# Substitutions in a minibinder against a solute-binding protein

The target was a solute-binding protein family 3/N-terminal domain-containing protein from Gammaproteobacteria.

Target sequence: MRGLLLISSLILTSAPVVADTGSLRAIVSSSNAPPYALFDESGDLAGGISKDILEALASRSTLTLNFLPLPRGRVEQWLLRDEADIACFLSPAWVEQPELLAWSPSLFTTRQVIVRRSHSPSITQLTDLLGKRVGTDRGFSYPEFDAVFSQRLIIRDDAISLQSNLMRLQKQRLDAVLTVDRAYEYHQQQFNSEGLHADPLWAAPDNVYCAINPNQPELASRVQQTLQLMIDDGTIQRILLRYQPAVRKE

Starting binder sequence: MGKPTERTIAVLDFLLKKGKISQEKYDKLMKIYAGDDDREGLKEMLFVLADKGVLTEENFEELADKYRGLETDEEIIELFDELLEKYVQ

Predicted complex (target, then binder):
């Protein structure tokens, strides 16, 4: 004779996890050269290193990403006024009041280069440029040149784009162009502009960061931690490799 | 004299009217450039006008050279008022 065994099943229910749907207002400056920013003919952000970093950051943080195509000269004030949350491709050395911003860890390094016509003498010091016209990126800071630009001892000539600057250099409308190593290398990969030579600027390479809105410290801390994870797991390096030039053919 | 922002608005209104920018782009550029009453906004309008083909490269370079020679906000506003009369009708 079998007794009836009543087995009570205990059903464990977990509460649903509410997804975080916060936003990230991300600046990508309209004056940043390829491959850091790629804009289409409508002027909309279409690609580049900064876009890829910010997309990976937002995805990992479960944040809705909103891009703001600001000119470089607006970036710091929008972060300080709580009108944007983050801008990548910056350094404390390139901003007027770096102590007022929050900063990511160093993401990668870059070196400024000075581009000349191949037959011109090498440019190895500031005095080689006295009285010369130098093509630059609008809104970008050149701390070593700031005094001589301000005094017009060297003529700063901002262009619409790096491509326009390099064409004007080829046409002898400029004596030199200031840019960064990765932007010049990317340009040459795309266009192979003839008769140009890039000298490394005599300053040390710069660390490159994201500047972060200081007014939302919990968001800032979360962004900083996520960017550190992206450094540690190789995500940043993989993004940089997407835009690295192929091995040059002779 | 008027404010620098008035010149920025005049440029953006012109670009919209000429179909050089969409209404959506106009609204974004107004938020970016017209909210600050300083010379940075005016300097950026030179680049915007060149980018949209209102200024030729030669026109842009001539105006940029004149702009670099100016020291006061009043001088810069006067240059920009001349630019508006000549190119932004």
């Amino acid at each position: 004779m079998r007794g009836l065994l009543l087995i009570s099943s205990l059903i464990l229910t977990s509460a649903p996890v509410v997804a975080d749907t916060g936003s990230l207002r991300a600046i990508v400056s309209s004056s940043n050269a390829p491959p850091y920013a790629l804009f289409d003919e409508s002027g909309d952000l279409a690609g580049g290193i900064s876009k890829d970093i910010l997309e990976a950051l937002a995805s990992r943080s479960t944040l809705t990403l909103n891009f703001l195509p600001l000119p470089r000269g607006r970036v710091e004030q929008w972060l300080l006024r709580d009108e944007a949350d983050i801008a990548c491709f910056l350094s404390p050395a390139w901003v007027e009041q770096p102590e007022l911003l929050a900063w990511s860890p160093s993401l990668f390094t870059t070196r400024q280069v000075i581009v000349r016509r191949s037959h011109s003498p090498s440019i190895t010091q500031l005095t080689d440029l006295l009285g010369k016209r130098v093509g630059t990126d609008r809104g970008f800071s050149y701390p070593e040149f700031d005094a001589v630009f301000s005094q017009r001892l060297i003529i700063r000539d901002d262009a619409i784009s790096l491509q326009s600057n390099l064409m004007r250099l080829q046409k002898q409308r400029l004596d030199a162009v200031l840019t960064v190593d990765r932007a010049y290398e990317y340009h040459q990969q795309q266009f192979n502009s003839e008769g140009l030579h890039a000298d490394p600027l005599w300053a040390a390479p710069d660390n490159v960061y994201c500047a972060i809105n200081p007014n939302q410290p919990e968001l800032a801390s979360r962004v900083q931690q996520t960017l550190q994870l992206m450094i540690d797991d190789g995500t940043i390096q993989r993004i940089l490799l997407r835009y690295q030039p192929a091995v040059r053919k002779e | 004299m008027g404010k620098p922002t008035e010149r920025t608005i005049a440029v953006l209104d012109f670009l919209l009217k000429k179909g050089k920018i969409s209404q959506e782009k106009y609204d974004k550029l107004m938020k970016i450039y017209a909210g600050d009453d300083d010379r940075e906004g005016l300097k950026e309008m030179l680049f915007v006008l060149a980018d949209k083909g209102v200024l030729t490269e030669e026109n842009f370079e001539e105006l940029a050279d004149k702009y670099r020679g100016l020291e006061t906000d009043e001088e810069i506003i006067e240059l920009f008022d001349e630019l508006l009369e000549k190119y932004v009708q």

The structures and binding changes were predicted by computer for each variant, not measured.

## Round 1: D51E

Following D51E, the target was predicted to be bound better than by the starting design. In the binder's third helix, D51 had made no consistent contact, whereas E51 formed a salt bridge with target R138. Glutamate carries the same charge one methylene farther out, which probably supplied the necessary reach. Although binder K25 lost its hydrogen bond to the backbone of target G43, this variant became the reference, the design on which the next substitution was made.

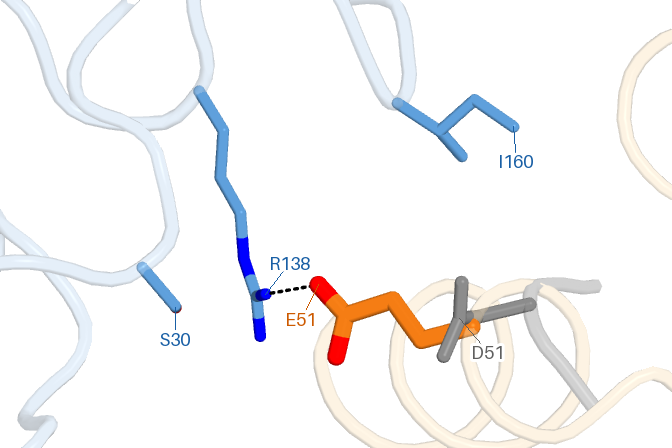
D51E, with the old side chain in gray, the new one in orange and target S30, R138 and I160 in blue. Dashes in these pictures mark polar contacts in a single prediction; the text goes by what most predictions agree on, which may be fewer bonds.

## Round 2: I32D

The I32D substitution severely compromised predicted affinity. In the binder's second helix, I32 had rested against target L70 and W78 while its backbone hydrogen-bonded to target R74. With aspartate there, the binder could not be placed reliably on the target. A short, charged side chain presumably suited this nonpolar patch poorly, since burying a carboxylate costs it its surrounding water. The reference kept I32.

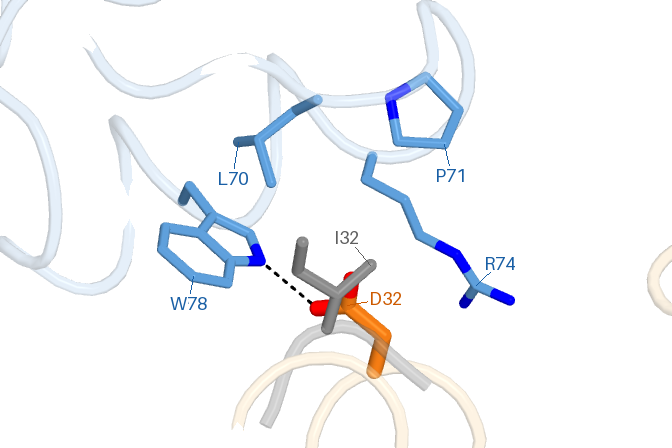
I32D beside target L70, P71, R74 and W78.

## Round 3: K28F

With K28F in place, predicted binding rose. K28, in the binder's second helix, had only grazed target F67, while F28 lay against target L68, P69, L70 and W78. The gain may have come from replacing a charged side chain with a neutral, hydrophobic one beside this nonpolar surface. K28F joined D51E in the reference.

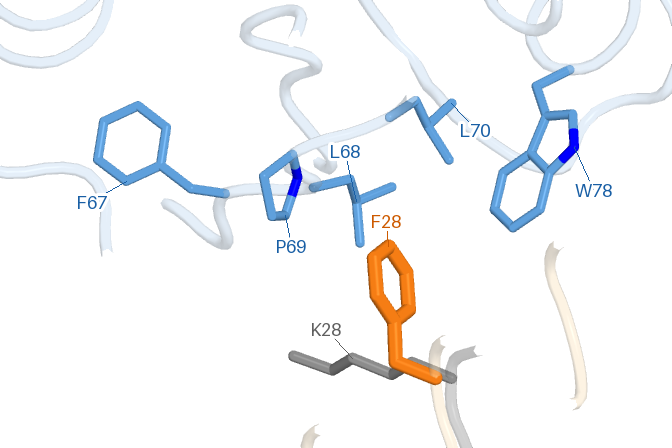
K28F with target F67, L68, P69, L70 and W78.

## Round 4: A64K

A64K was worth a look, because it improved modelled binding. A64, in the binder's fourth helix, had no steady partner. K64 formed a salt bridge with target D157 and a hydrogen bond to the backbone of target D158, which apparently outweighed its closeness to the positive charge of target R168.

Elsewhere, binder F47 gained contact with target A159, and target I160 now met binder E51 while losing binder E57. A64K was carried forward with D51E and K28F.

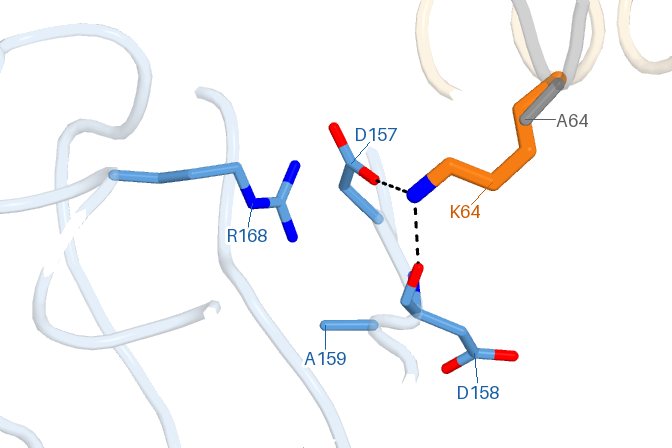
A64K near target D157, D158, A159 and R168.

## Round 5: E61L

E61L, set against the reference, gave far weaker predicted binding. E61, in the binder's fourth helix, had lain along target R168 and formed salt bridges with target R168 and R173. Leucine still touched R168 but could not pair with either charge, suggesting that the carboxylate was what mattered. Binder F47 also lost contact with target D158 and A159, as did binder E51 with target I160. E61 was retained.

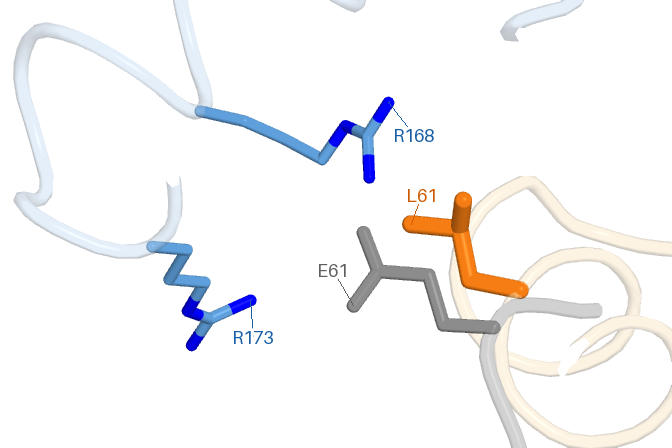
E61L opposite target R168 and R173.

## Round 6: F28M

Following F28M, the target was expected to be bound about as well as by the reference. Binder F28 had covered target L68, P69, L70 and W78, but methionine only brushed L68. Elsewhere, binder E57 gained a salt bridge with target R173. That pairing may have compensated, or the ring's broad contact may have mattered less than simply having a neutral side chain here. The reference kept F28.

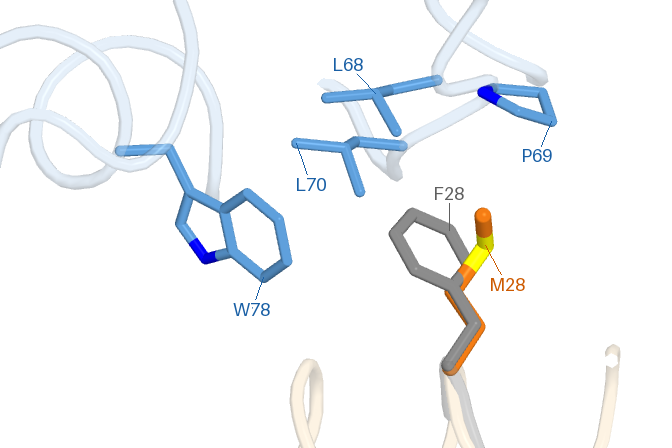
F28M alongside target L68, P69, L70 and W78.

## Round 7: I32P

The I32P substitution sharply reduced computed affinity. In the reference, binder I32 nestled among target L70, P71, R74 and W78, with a hydrogen bond from its backbone to R74. The proline variant yielded no trustworthy arrangement of the complex. Proline lacks the amide hydrogen used in helical hydrogen bonding and restricts the backbone, so it may have distorted the second helix as well as removing isoleucine's fit. It was not kept.

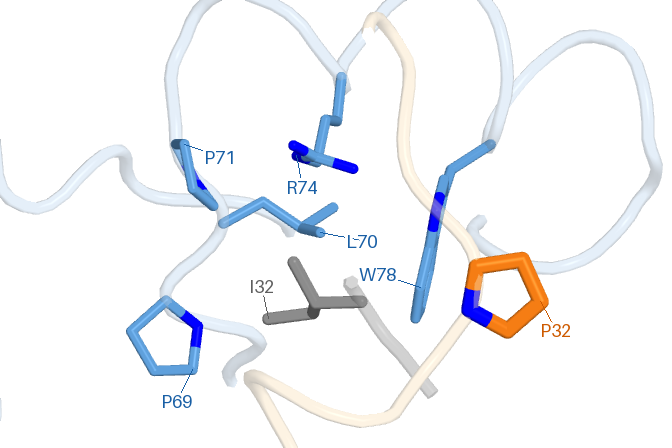
The I32P variant laid onto the earlier design's pose, with target P69, L70, P71, R74 and W78.

## Round 8: I32Y

With I32Y in place, predicted binding fell steeply. Binder Y32 preserved the backbone hydrogen bond to target R74 and the contact with target W78, but lost isoleucine's packing against target L70, P71 and R74. Its neighbors suffered too: binder F28 and K31 both came away from target W78, and K31 lost its salt bridge with target E83. The large ring plausibly kept this helix from seating as before. The reference was unchanged.

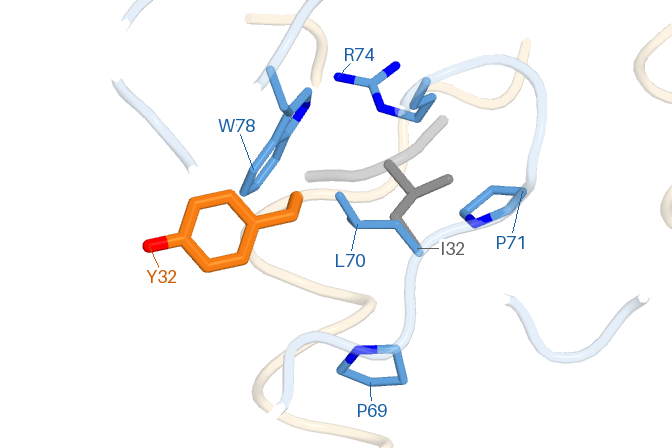
I32Y among target P69, L70, P71, R74 and W78.

## Round 9: E44F

E44F deserved attention, because it greatly impaired modelled binding. From the binder's third helix, E44 had formed salt bridges with target R74 and R138. Phenylalanine merely leaned on R74, and binder Y33 lost its own contact with that arginine. Aromatic rings can interact favorably with arginine, but here a ring seemed a poor replacement for a negative charge between positive ones. E44 stayed.

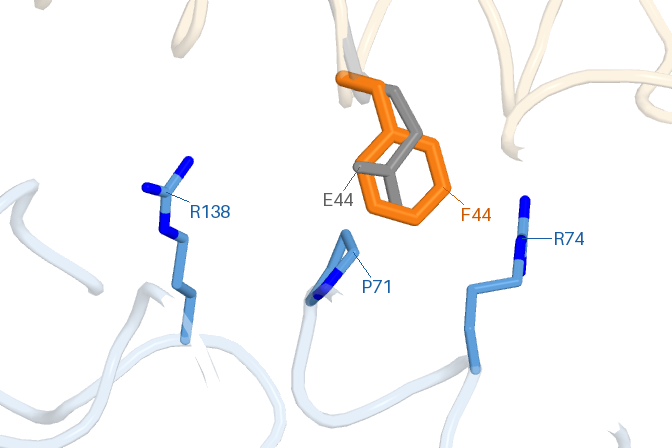
E44F with target P71, R74 and R138.

## Round 10: E51L

E51L, compared with the reference, was predicted to bind far more weakly. Binder E51 had combined a salt bridge to target R138 with packing against target I160. The leucine variant gave no dependable binding geometry from which to read new contacts. Taken with the earlier aspartate, this suggested that the position needed both a negative charge and enough length to deliver it. The reference retained E51.

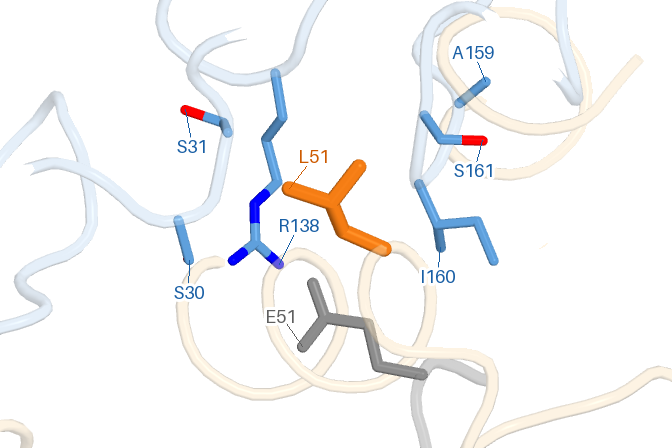
The E51L variant superimposed on the earlier design's pose, with target residues including R138, A159 and I160.

## Round 11: I32F

Following I32F, the target was predicted to be bound far worse than by the reference. Yet binder F32, like isoleucine, touched target L70, P71, R74 and W78 and kept the backbone hydrogen bond to R74. The only loss was between binder F28 and target P69, so the contacts did not explain so large a drop. Since tyrosine had also fared badly, the site may have favored isoleucine's compact, branched shape. I32 remained.

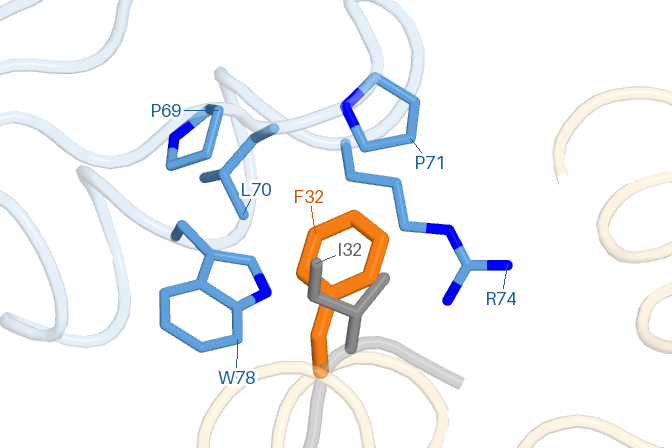
I32F against target P69, L70, P71, R74 and W78.

## Round 12: R68K

The R68K substitution left predicted affinity about the same. R68, in the binder's fourth helix, had formed a salt bridge with target D157 and a hydrogen bond from its own backbone to target R152. Lysine gave these up, while keeping the hydrogen bond to the backbone of target R156 and staying near the like charge of target R133. Binder F47 also lost contact with target A159.

The salt bridge may have been dispensable because binder K64 already paired with target D157. The reference kept R68.

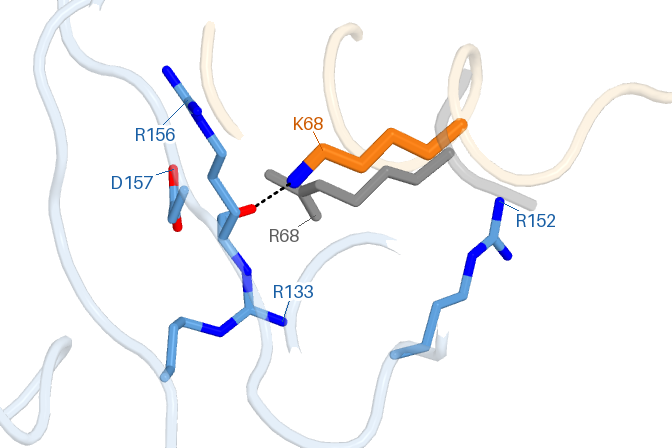
R68K near target R133, R152, R156 and D157.

## Round 13: F28Y

With F28Y in place, computed binding stayed roughly level. Binder Y28 still lay against target L68, P69 and W78, losing L70 but adding a hydrogen bond to the backbone of P69. Meanwhile, binder F47 gained contact with target I160, and binder I32 lost contact with target P71. These small exchanges may have cancelled out, a reminder that an added hydrogen bond need not bring a net benefit. F28 was retained.

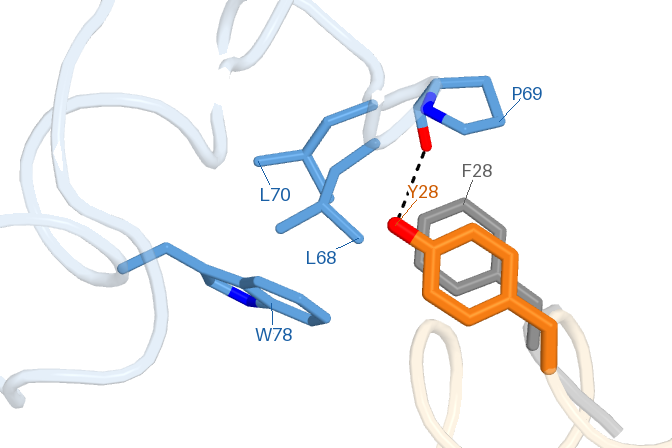
F28Y beside target L68, P69, L70 and W78.

## Round 14: K64R

K64R merited a look, because it weakened predicted binding. Like lysine, binder R64 paired with target D157 and hydrogen-bonded to the backbone of target D158. However, it sat close to target R133 as well as R168, and binder F47 lost contact with target A159. Arginine's broader charged group probably met more repulsion in this positive neighborhood than lysine's small tip did. K64 stayed in the reference.

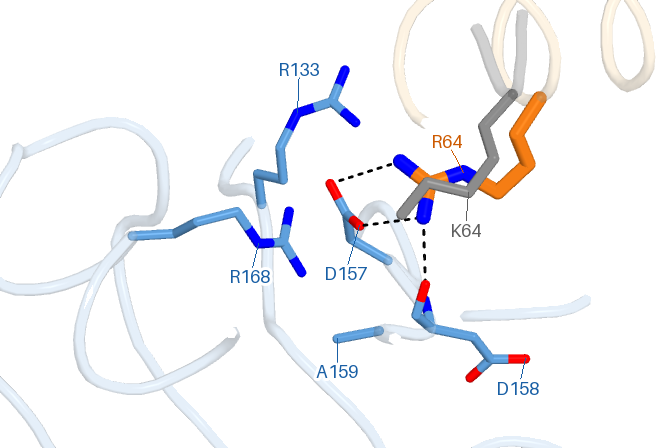
K64R among target R133, D157, D158, A159 and R168.

## Round 15: E44G

E44G, relative to the reference, gave weaker modelled binding. Without a side chain, binder G44 lost glutamate's salt bridges to target R74 and R138 and only skimmed the latter. Binder Y33 gained a hydrogen bond to target R138, while binder I32 lost contact with target P71. The missing charge again seemed the likely cause. The penalty was smaller than with phenylalanine, perhaps because glycine added no bulk and Y33 partly compensated. E44 was kept.

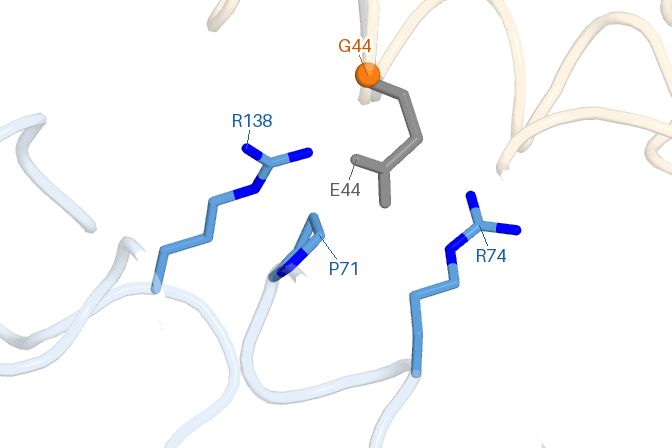
E44G next to target P71, R74 and R138.

## Round 16: F28L

Following F28L, the target was expected to be bound about as well as by the reference. Where binder F28 had reached target L68, P69, L70 and W78, leucine rested on P69 alone. As with methionine, less contact carried no clear cost, suggesting that the benefit of K28F owed more to replacing lysine than to the ring itself. The reference was unchanged.

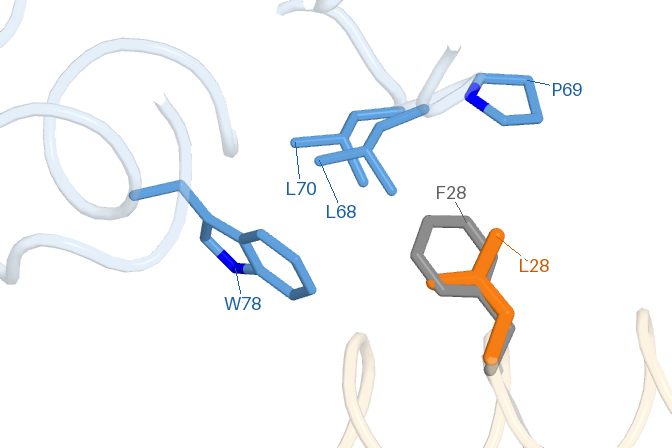
F28L with target L68, P69, L70 and W78.

## The best design

The best design was K28F+D51E+A64K. It was predicted to bind far better than the starting design, and its interface was modelled with confidence.

Final binder sequence: MGKPTERTIAVLDFLLKKGKISQEKYDFLMKIYAGDDDREGLKEMLFVLAEKGVLTEENFEELKDKYRGLETDEEIIELFDELLEKYVQ

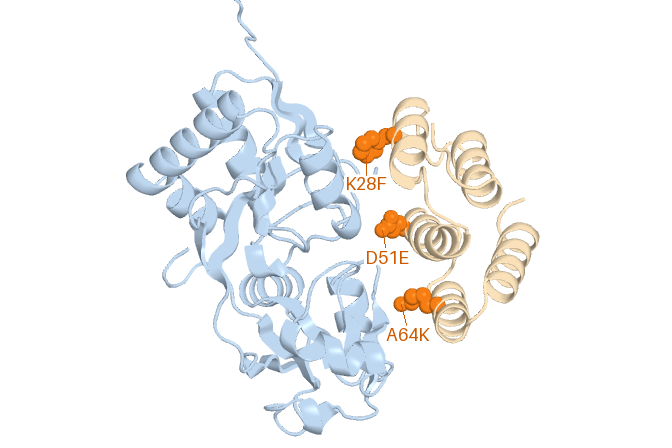
The whole final complex, with the target in pale blue, the binder in pale orange and the side chains changed by K28F+D51E+A64K as orange spheres.

## What this target wanted from a binder

At the nonpolar patch around target L70, P71 and W78, the predictions favored isoleucine at binder position 32, where aspartate, proline, tyrosine and phenylalanine were all very costly. Binder position 28 was more forgiving: phenylalanine beat lysine, and methionine, tyrosine and leucine served about as well as phenylalanine.

Facing the target's arginines, the predictions favored glutamates: binder E44 for target R74 and R138, binder E51 for target R138, and binder E61 for target R168 and R173. They argued against hydrophobic replacements at these positions, against glycine at 44 and against the shorter aspartate at 51.

Near target D157, the predictions preferred lysine to alanine or arginine at binder position 64, while position 68 accepted lysine or arginine. Binder K31, Y33, D36, F47, F60 and D65 completed the interface but were never varied. Overall, the favored binder combined a compact hydrophobic side chain at 32, an uncharged one at 28, glutamates at 44, 51 and 61, and lysine at 64.